Nanobody substitutions at the surface of an archaeal tRNA methyltransferase

A glutamate on a β-strand stood out in the site studied here, which was otherwise built from loops and helix. The target was the tRNA (guanine(46)-N(7))-methyltransferase of a Nitrososphaerota archaeon, and the binder was a nanobody. All structures and verdicts on binding came from computation, and none from experiment.

Target sequence: MWQKNSIISIISTFNKVVVELGMGDGQLLSNIIEHEKNPNTCYVGIEIDPIQIQESRNKLRRENVFLINESFEQVLSYFPHNYVDHFIFVLPPPCYIDKSMEKQWIILYQNIFMKLKQKGIFTIVTEVINDLLEPVTDNEVKSCVEWLGSSFAALGFKIKDIFEDSPNYYSSHFLEQFGGDQLRIRLITLILVKPGPKLI

Starting nanobody: QVQLQESGGGLVQAGGSLRLSCAASAANSRIYAAGWYRQAPGKERAAAAAAYSSGTTTAADSVKGRFTISRDNAKNTVYLQMNSLKPEDTAVYYCAAIFESNRGRVYWGQGTQVTVSS

Co-folded model of the target and the binder:
Amino acid sequence: MWQKNSIISIISTFNKVVVELGMGDGQLLSNIIEHEKNPNTCYVGIEIDPIQIQESRNKLRRENVFLINESFEQVLSYFPHNYVDHFIFVLPPPCYIDKSMEKQWIILYQNIFMKLKQKGIFTIVTEVINDLLEPVTDNEVKSCVEWLGSSFAALGFKIKDIFEDSPNYYSSHFLEQFGGDQLRIRLITLILVKPGPKLI
Amino acid sequence: QVQLQESGGGLVQAGGSLRLSCAASAANSRIYAAGWYRQAPGKERAAAAAAYSSGTTTAADSVKGRFTISRDNAKNTVYLQMNSLKPEDTAVYYCAAIFESNRGRVYWGQGTQVTVSS
Repeated sequence: MWQKNSIISIISTFNKVVVELGMGDGQLLSNIIEHEKNPNTCYVGIEIDPIQIQESRNKLRRENVFLINESFEQVLSYFPHNYVDHFIFVLPPPCYIDKSMEKQWIILYQNIFMKLKQKGIFTIVTEVINDLLEPVTDNEVKSCVEWLGSSFAALGFKIKDIFEDSPNYYSSHFLEQFGGDQLRIRLITLILVKPGPKLI
Repeated sequence: QVQLQESGGGLVQAGGSLRLSCAASAANSRIYAAGWYRQAPGKERAAAAAAYSSGTTTAADSVKGRFTISRDNAKNTVYLQMNSLKPEDTAVYYCAAIFESNRGRVYWGQGTQVTVSS
């Protein structure tokens, strides 16, 4: 309660709030901040691993950056509804993207939807891999895109864009990591929007 | 640099069993997904079994019920238990792994020979 009120008080002084779920060592968030160059935006990085969040502090020493060493499930409860401008989720854990775990991950994404502002953005970047780690066909990518798109639409999101690979400025370091066996690991990005209110 | 090393191959009579091990060296991350593949002479490398960090495992139809993949995250090691072996299981067996810290890269081992005599 006390920490929750303090965090919201501070981040509410910014025009825009961007939150990365599971930021790791902070390399991606650092690259996003450098690309956007927006001092009026608050960036919140959430990472449960204390070693990784410690490493991220060397990359992310800025007045508009806040690093939280807790689970993103818990930190989501700190935000008011309709508050966050942009959630970023790169390479979700299997329990939040694997089709067999849908009951579990539906709850998380419902929460993300509720905490987004109207017209707020949810960016998710994930890999497509075959059940036996065989080369992934174009049809398998298409089926995965269709399934994820339908699942997020059922939660209330509108799909703004779907494309292979990551956003360009997300991806220079990230693309190098995906340069190995591209046939068995393919990357997709979904850009999702919380719709605004309907006109009367 | 991460390297994968297979062990446990060899010659075995039909109906017998072998256990293959695949140890990752220099890995600073848990295995996200891993698999065993095999390549018989003159054939393409084909999947035998795969395991995911979620606990999900899958086996190809040709080995289902006979081969079991498992993993030990503390040792960064993947195992393939091969039971009821048949001469057509003769191949070079390779392990492959994807690590959580580098989910865009598949690392491959050098392979271990399994020969099943009739």

Numbering runs sequentially along each chain, without an antibody scheme. Each mutant was made from the running best and compared with it. Substituted residues always belong to the nanobody, and their contact partners to the target.

1. Thr58 in CDR2, which lay against the target's Leu132, was changed to Ser. The substitution was computed to be favorable, and this mutant became the running best. Ser58 contacted Asp131 and hydrogen-bonded to its backbone, so losing a methyl group may have let the hydroxyl approach that loop.

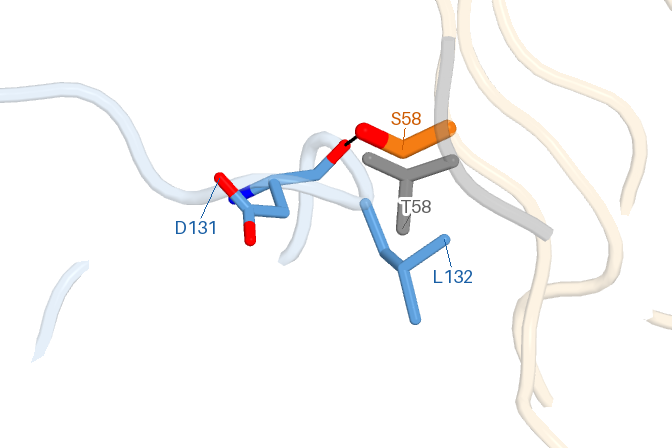
Thr58 to Ser beside Asp131 and Leu132, with the old side chain gray, the new one orange and target residues blue. Here and below, any dashes link polar atoms that lie close in one sampled model; the text follows the consensus of the predictions, so the two can differ.

2. Ala34 to Leu in CDR1 was combined with Ala50 to Tyr in CDR2. The former alanine grazed Leu133, and the latter rested on Leu132. By the model, the mutant was far less likely to bind, and it was discarded. No reliable pose emerged. Added bulk may have crowded the target's leucines, though either substitution could have been responsible.

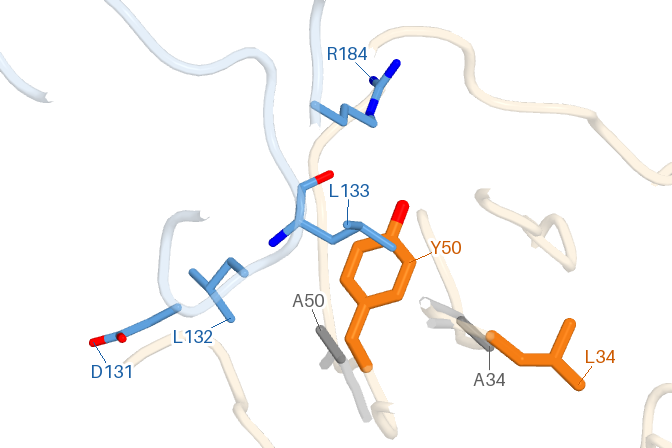
Ala34 to Leu and Ala50 to Tyr, laid onto the earlier pose near target residues Asp131, Leu132 and Leu133.

3. Tyr52 to Lys in CDR2 accompanied Val106 to Ile in CDR3. The tyrosine touched Ile129, Asp131 and Leu133 and hydrogen-bonded to the backbone of that loop, while the valine only brushed Asp181 and Arg184. The pair was computed to be favorable and was carried forward. Lys52 formed a salt bridge with Asp131, and Ile106 packed against Arg184 and Ile185, although Ser58 lost its hydrogen bond. Charge pairing and fuller packing were both plausible sources of the gain.

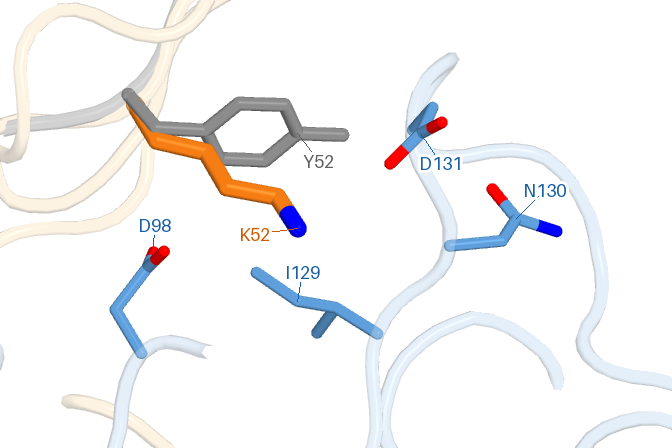
Tyr52 to Lys with target residues Asp98, Ile129, Asn130 and Asp131, the old binder laid onto the new pose.

4. Ala33 in CDR1, which touched Leu133, became Ile, and Ile98 in CDR3, which touched Ile185, became Leu. This mutant was more likely to bind, by the model, and took over as the running best. Ile33 reached both Asp131 and Leu133, while Leu98 lay against Ile129 and Leu133. The nanobody's Tyr32 also moved its hydrogen bond from Glu127 to the target's Asp98. Together the aliphatic side chains probably enclosed Leu133 more fully.

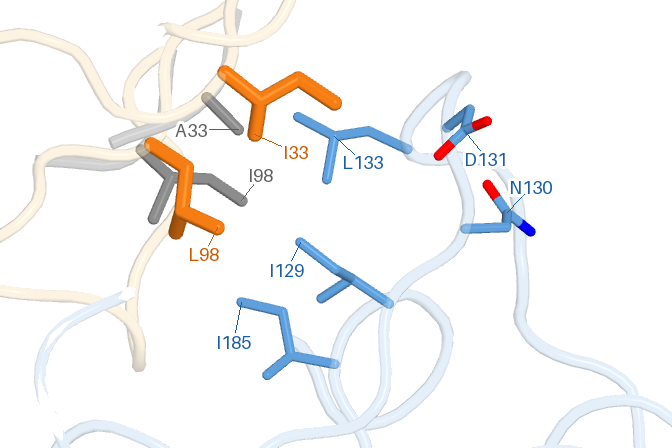
Ala33 to Ile and Ile98 to Leu among target residues Ile129, Asp131, Leu133 and Ile185.

5. Two CDR3 substitutions were paired, Asn102 to Gly and Gly104 to Ser. Asn102 lightly touched Phe174 and Gln177, and Gly104 skimmed Gln177, Phe178 and Ile185. The result was computed to be strongly unfavorable, and neither was kept. In a shifted pose, Gly102 had no stable partner, while Ser104 met Leu91 and hydrogen-bonded to the Pro92 backbone. Moving a glycine changes which turns a loop can adopt, which may have disturbed CDR3.

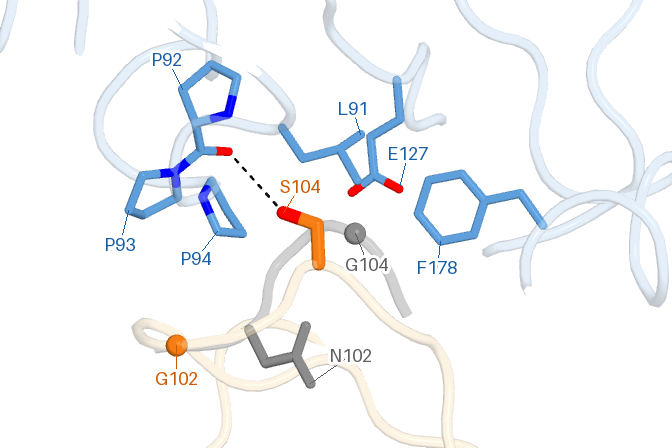
Asn102 to Gly and Gly104 to Ser near the target's Leu91 to Pro94 stretch, Glu127 and Phe178.

6. Asn102 to Gly was next made alone, again replacing a residue that only skirted Phe174 and Gln177. The model judged this mutant much less likely to bind, and it was dropped. The nanobody took a different pose, with Gly102 grazing Pro93. The asparagine's faint contacts did not explain such a loss, so it may have supported the loop's shape.

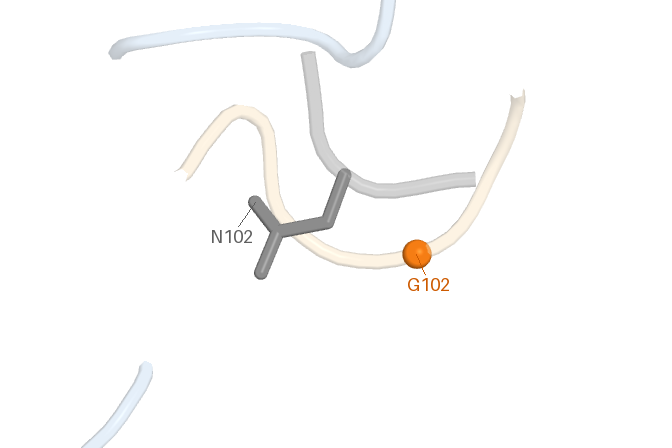
Asn102 to Gly, with no target residue near enough to be drawn.

7. Glu100 in CDR3, which rested on Pro94, was replaced by Thr. This was computed to be highly unfavorable and was rejected. Thr100 made a main-chain hydrogen bond with the target's Cys95, but the nanobody's Arg103 lost its hydrogen bond to Leu91 and its packing against Glu127. The shorter, branched side chain perhaps seated CDR3 less well.

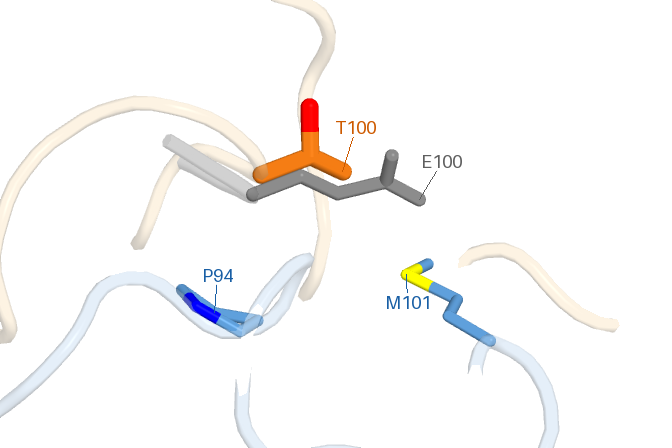
Glu100 to Thr near target residues Pro94 and Met101.

8. Phe99 to Val in CDR3 was combined with Glu100 to Thr. Phe99 had no persistent target contact, whereas Glu100 lay on Pro94. By the model, binding was less likely, and the running best was retained. Neither new residue held a steady contact. Both threonine mutants thus gave up this position's packing on Pro94, a possible common cause, but the contacts did not show why this loss was milder.

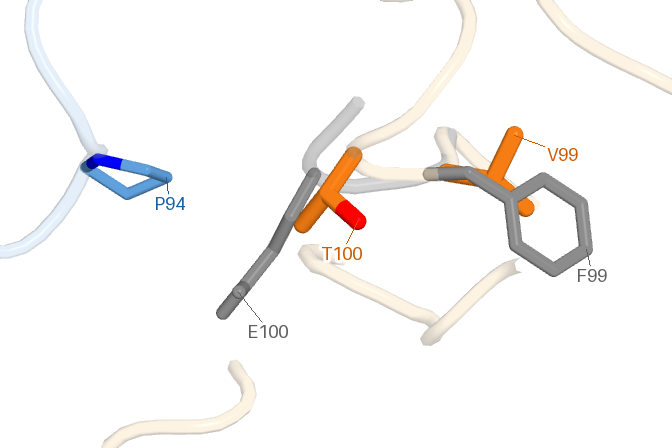
Phe99 to Val and Glu100 to Thr beside the target's Pro94.

9. Ile33, in contact with Asp131 and Leu133, was changed to Tyr. The computation found this strongly unfavorable, so isoleucine stayed. The mutant could not be placed with confidence, suggesting that a space which accepted alanine or isoleucine was too tight for an aromatic ring.

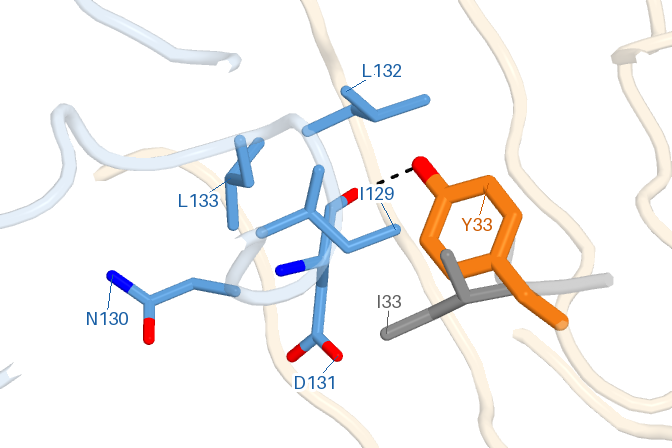
Ile33 to Tyr against the target loop from Ile129 to Leu133.

10. Arg103 to Ser and Ile106 to Phe were made together in CDR3. The arginine formed a salt bridge with Glu127, the strand glutamate, hydrogen-bonded to the Leu91 and Pro92 backbone, and touched Pro94. The isoleucine contacted Leu133, Arg184 and Ile185. The mutant was less likely to bind, by the model, and was set aside. In a different pose, Ser103 only skimmed Leu91, Pro93 and Pro94, while Phe106 met Ile129, Leu132 and Phe178. Serine lacks arginine's reach and charge, but the bulkier phenylalanine may also have contributed.

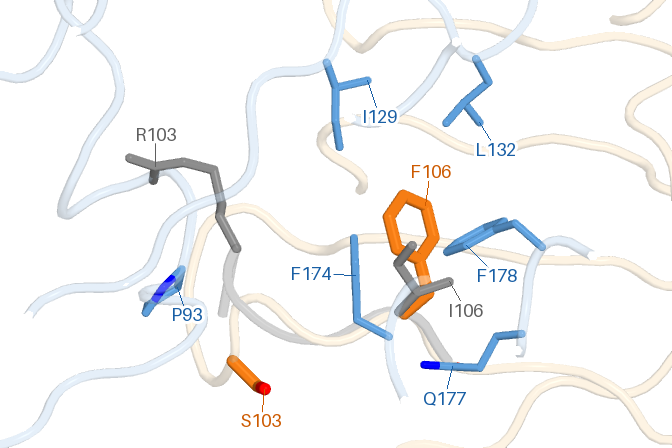
Arg103 to Ser and Ile106 to Phe with target residues Pro93, Ile129, Leu132 and Phe178.

11. Tyr32 to Phe in CDR1 was paired with Thr56 to Ile in CDR2. Tyr32 lay on Pro94 and Ile129 and hydrogen-bonded to the target's Asp98, while Thr56 brushed the target's Ser100. These substitutions were computed to be unfavorable and were not retained. Phe32 kept the nonpolar contacts but lost Asp98, and Ile56 remained peripheral. The missing tyrosine hydroxyl was the likelier cause, although it was not tested alone.

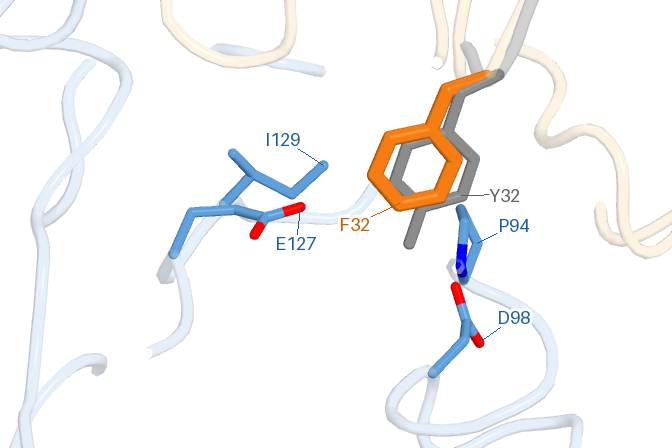
Tyr32 to Phe with target residues Pro94, Asp98, Glu127 and Ile129.

12. Leu98, which packed against Ile129 and Leu133, became Met. The model rated the mutant about equally likely to bind, and leucine remained in the running best. Met98 preserved those contacts and also reached Ile185. This hydrophobic patch apparently tolerated either shape.

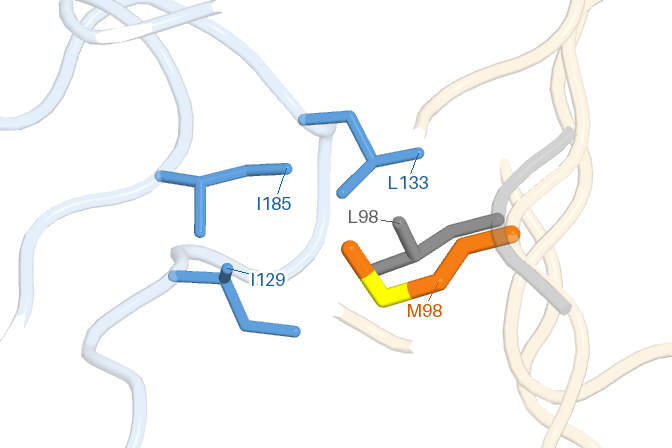
Leu98 to Met among target residues Ile129, Leu133 and Ile185.

13. Arg103 and Gly104 were each changed to Met. The arginine engaged Glu127 and the Leu91 and Pro92 backbone, and the glycine lay lightly against Gln177, Phe178 and Ile185. The combination was computed to be unfavorable and went no further. The pose shifted, placing Met103 against Gly22, Phe89, Pro92 and Pro93. Met104 touched Leu91, Pro94, Glu127 and Phe178, with a main-chain hydrogen bond to Leu91. The new packing seemingly failed to offset the lost salt bridge, the lost glycine flexibility, or both.

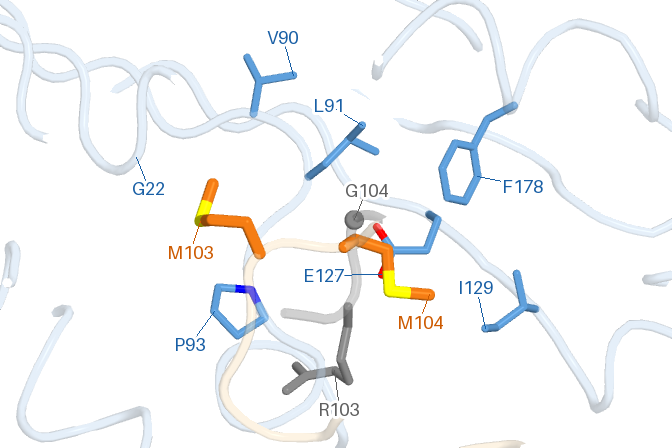
Arg103 to Met and Gly104 to Met near target residues Gly22, Leu91, Pro93, Glu127 and Phe178.

14. Lys52, which by then formed salt bridges with the target's Asp98 and Asp131, was replaced by Leu. Binding was far less likely, by the model, and lysine was kept. Leu52 still touched Asp131 but offered neither lysine's charge nor the earlier tyrosine's hydrogen bonding. This acidic surface probably required a polar partner.

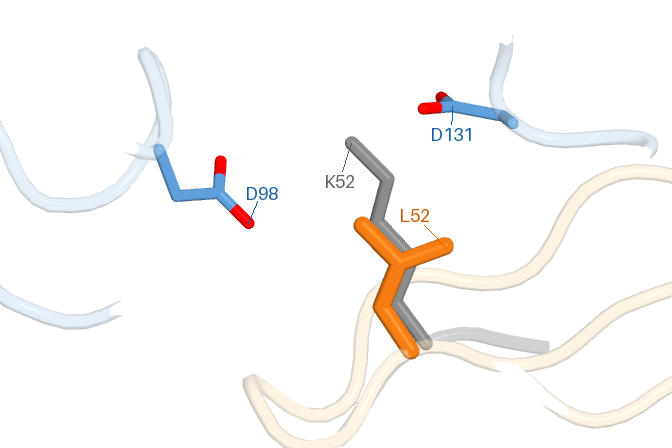
Lys52 to Leu beside target residues Asp98 and Asp131.

15. Asn102, in marginal contact with Phe174 and Gln177, was lengthened to Gln. The substitution was computed to be markedly unfavorable and was discarded. The pose changed, leaving Gln102 just touching Pro93 and Pro94. Since both deleting and extending the amide side chain altered the pose, asparagine may have suited the geometry of CDR3 specifically.

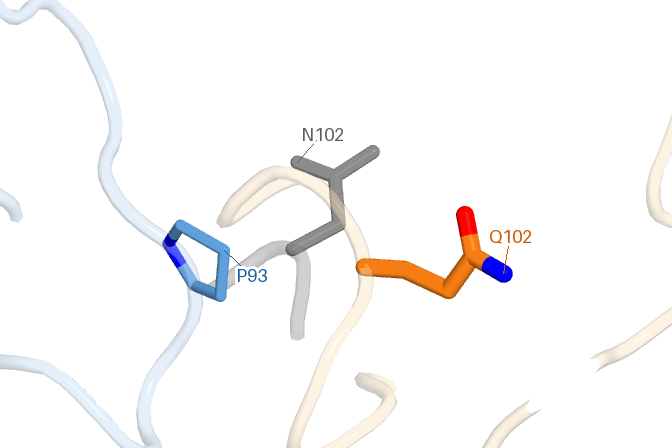
Asn102 to Gln near the target's Pro93.

The best design overall was the fourth mutant, carrying Ala33 to Ile, Tyr52 to Lys, Thr58 to Ser, Ile98 to Leu and Val106 to Ile. By the model it was far more likely to bind than the starting nanobody, although its interface was predicted with only moderate confidence.

Final nanobody: QVQLQESGGGLVQAGGSLRLSCAASAANSRIYIAGWYRQAPGKERAAAAAAKSSGTTSAADSVKGRFTISRDNAKNTVYLQMNSLKPEDTAVYYCAALFESNRGRIYWGQGTQVTVSS

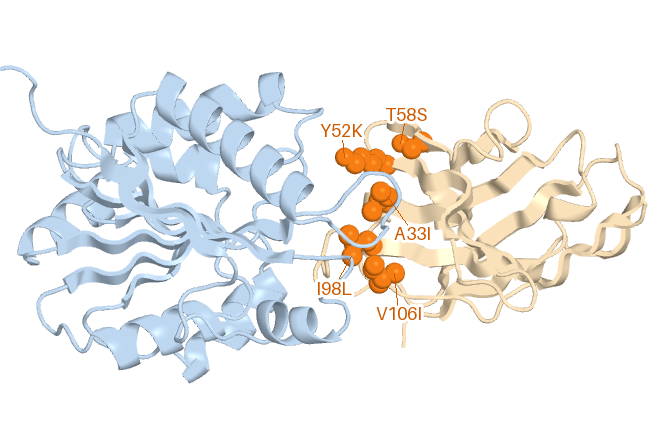
The final complex, with the target pale blue, the nanobody pale orange and side chains differing from the start as orange spheres.

The predictions favored a binder that covered the target's Ile129, Leu132, Leu133 and Ile185 with moderately sized aliphatic residues: Ile33, Leu or Met at 98, and Ile106. Small Ala50 and Ser58, with framework Tyr37 and Ala47, accommodated Leu132. Around this patch, the favored polar partners were Lys52 for the target's Asp98 and Asp131, Tyr32 for that same Asp98, and Arg103 for Glu127 and the neighboring backbone. The case for Tyr32, Arg103 and Ile106 rested on paired substitutions. In CDR3, the model preferred to keep the nanobody's Glu100 and Asn102, despite their modest contacts. It disfavored an aromatic ring at 33, combined bulk at 34 and 50, a purely nonpolar side chain at 52, and either glycine or glutamine at 102.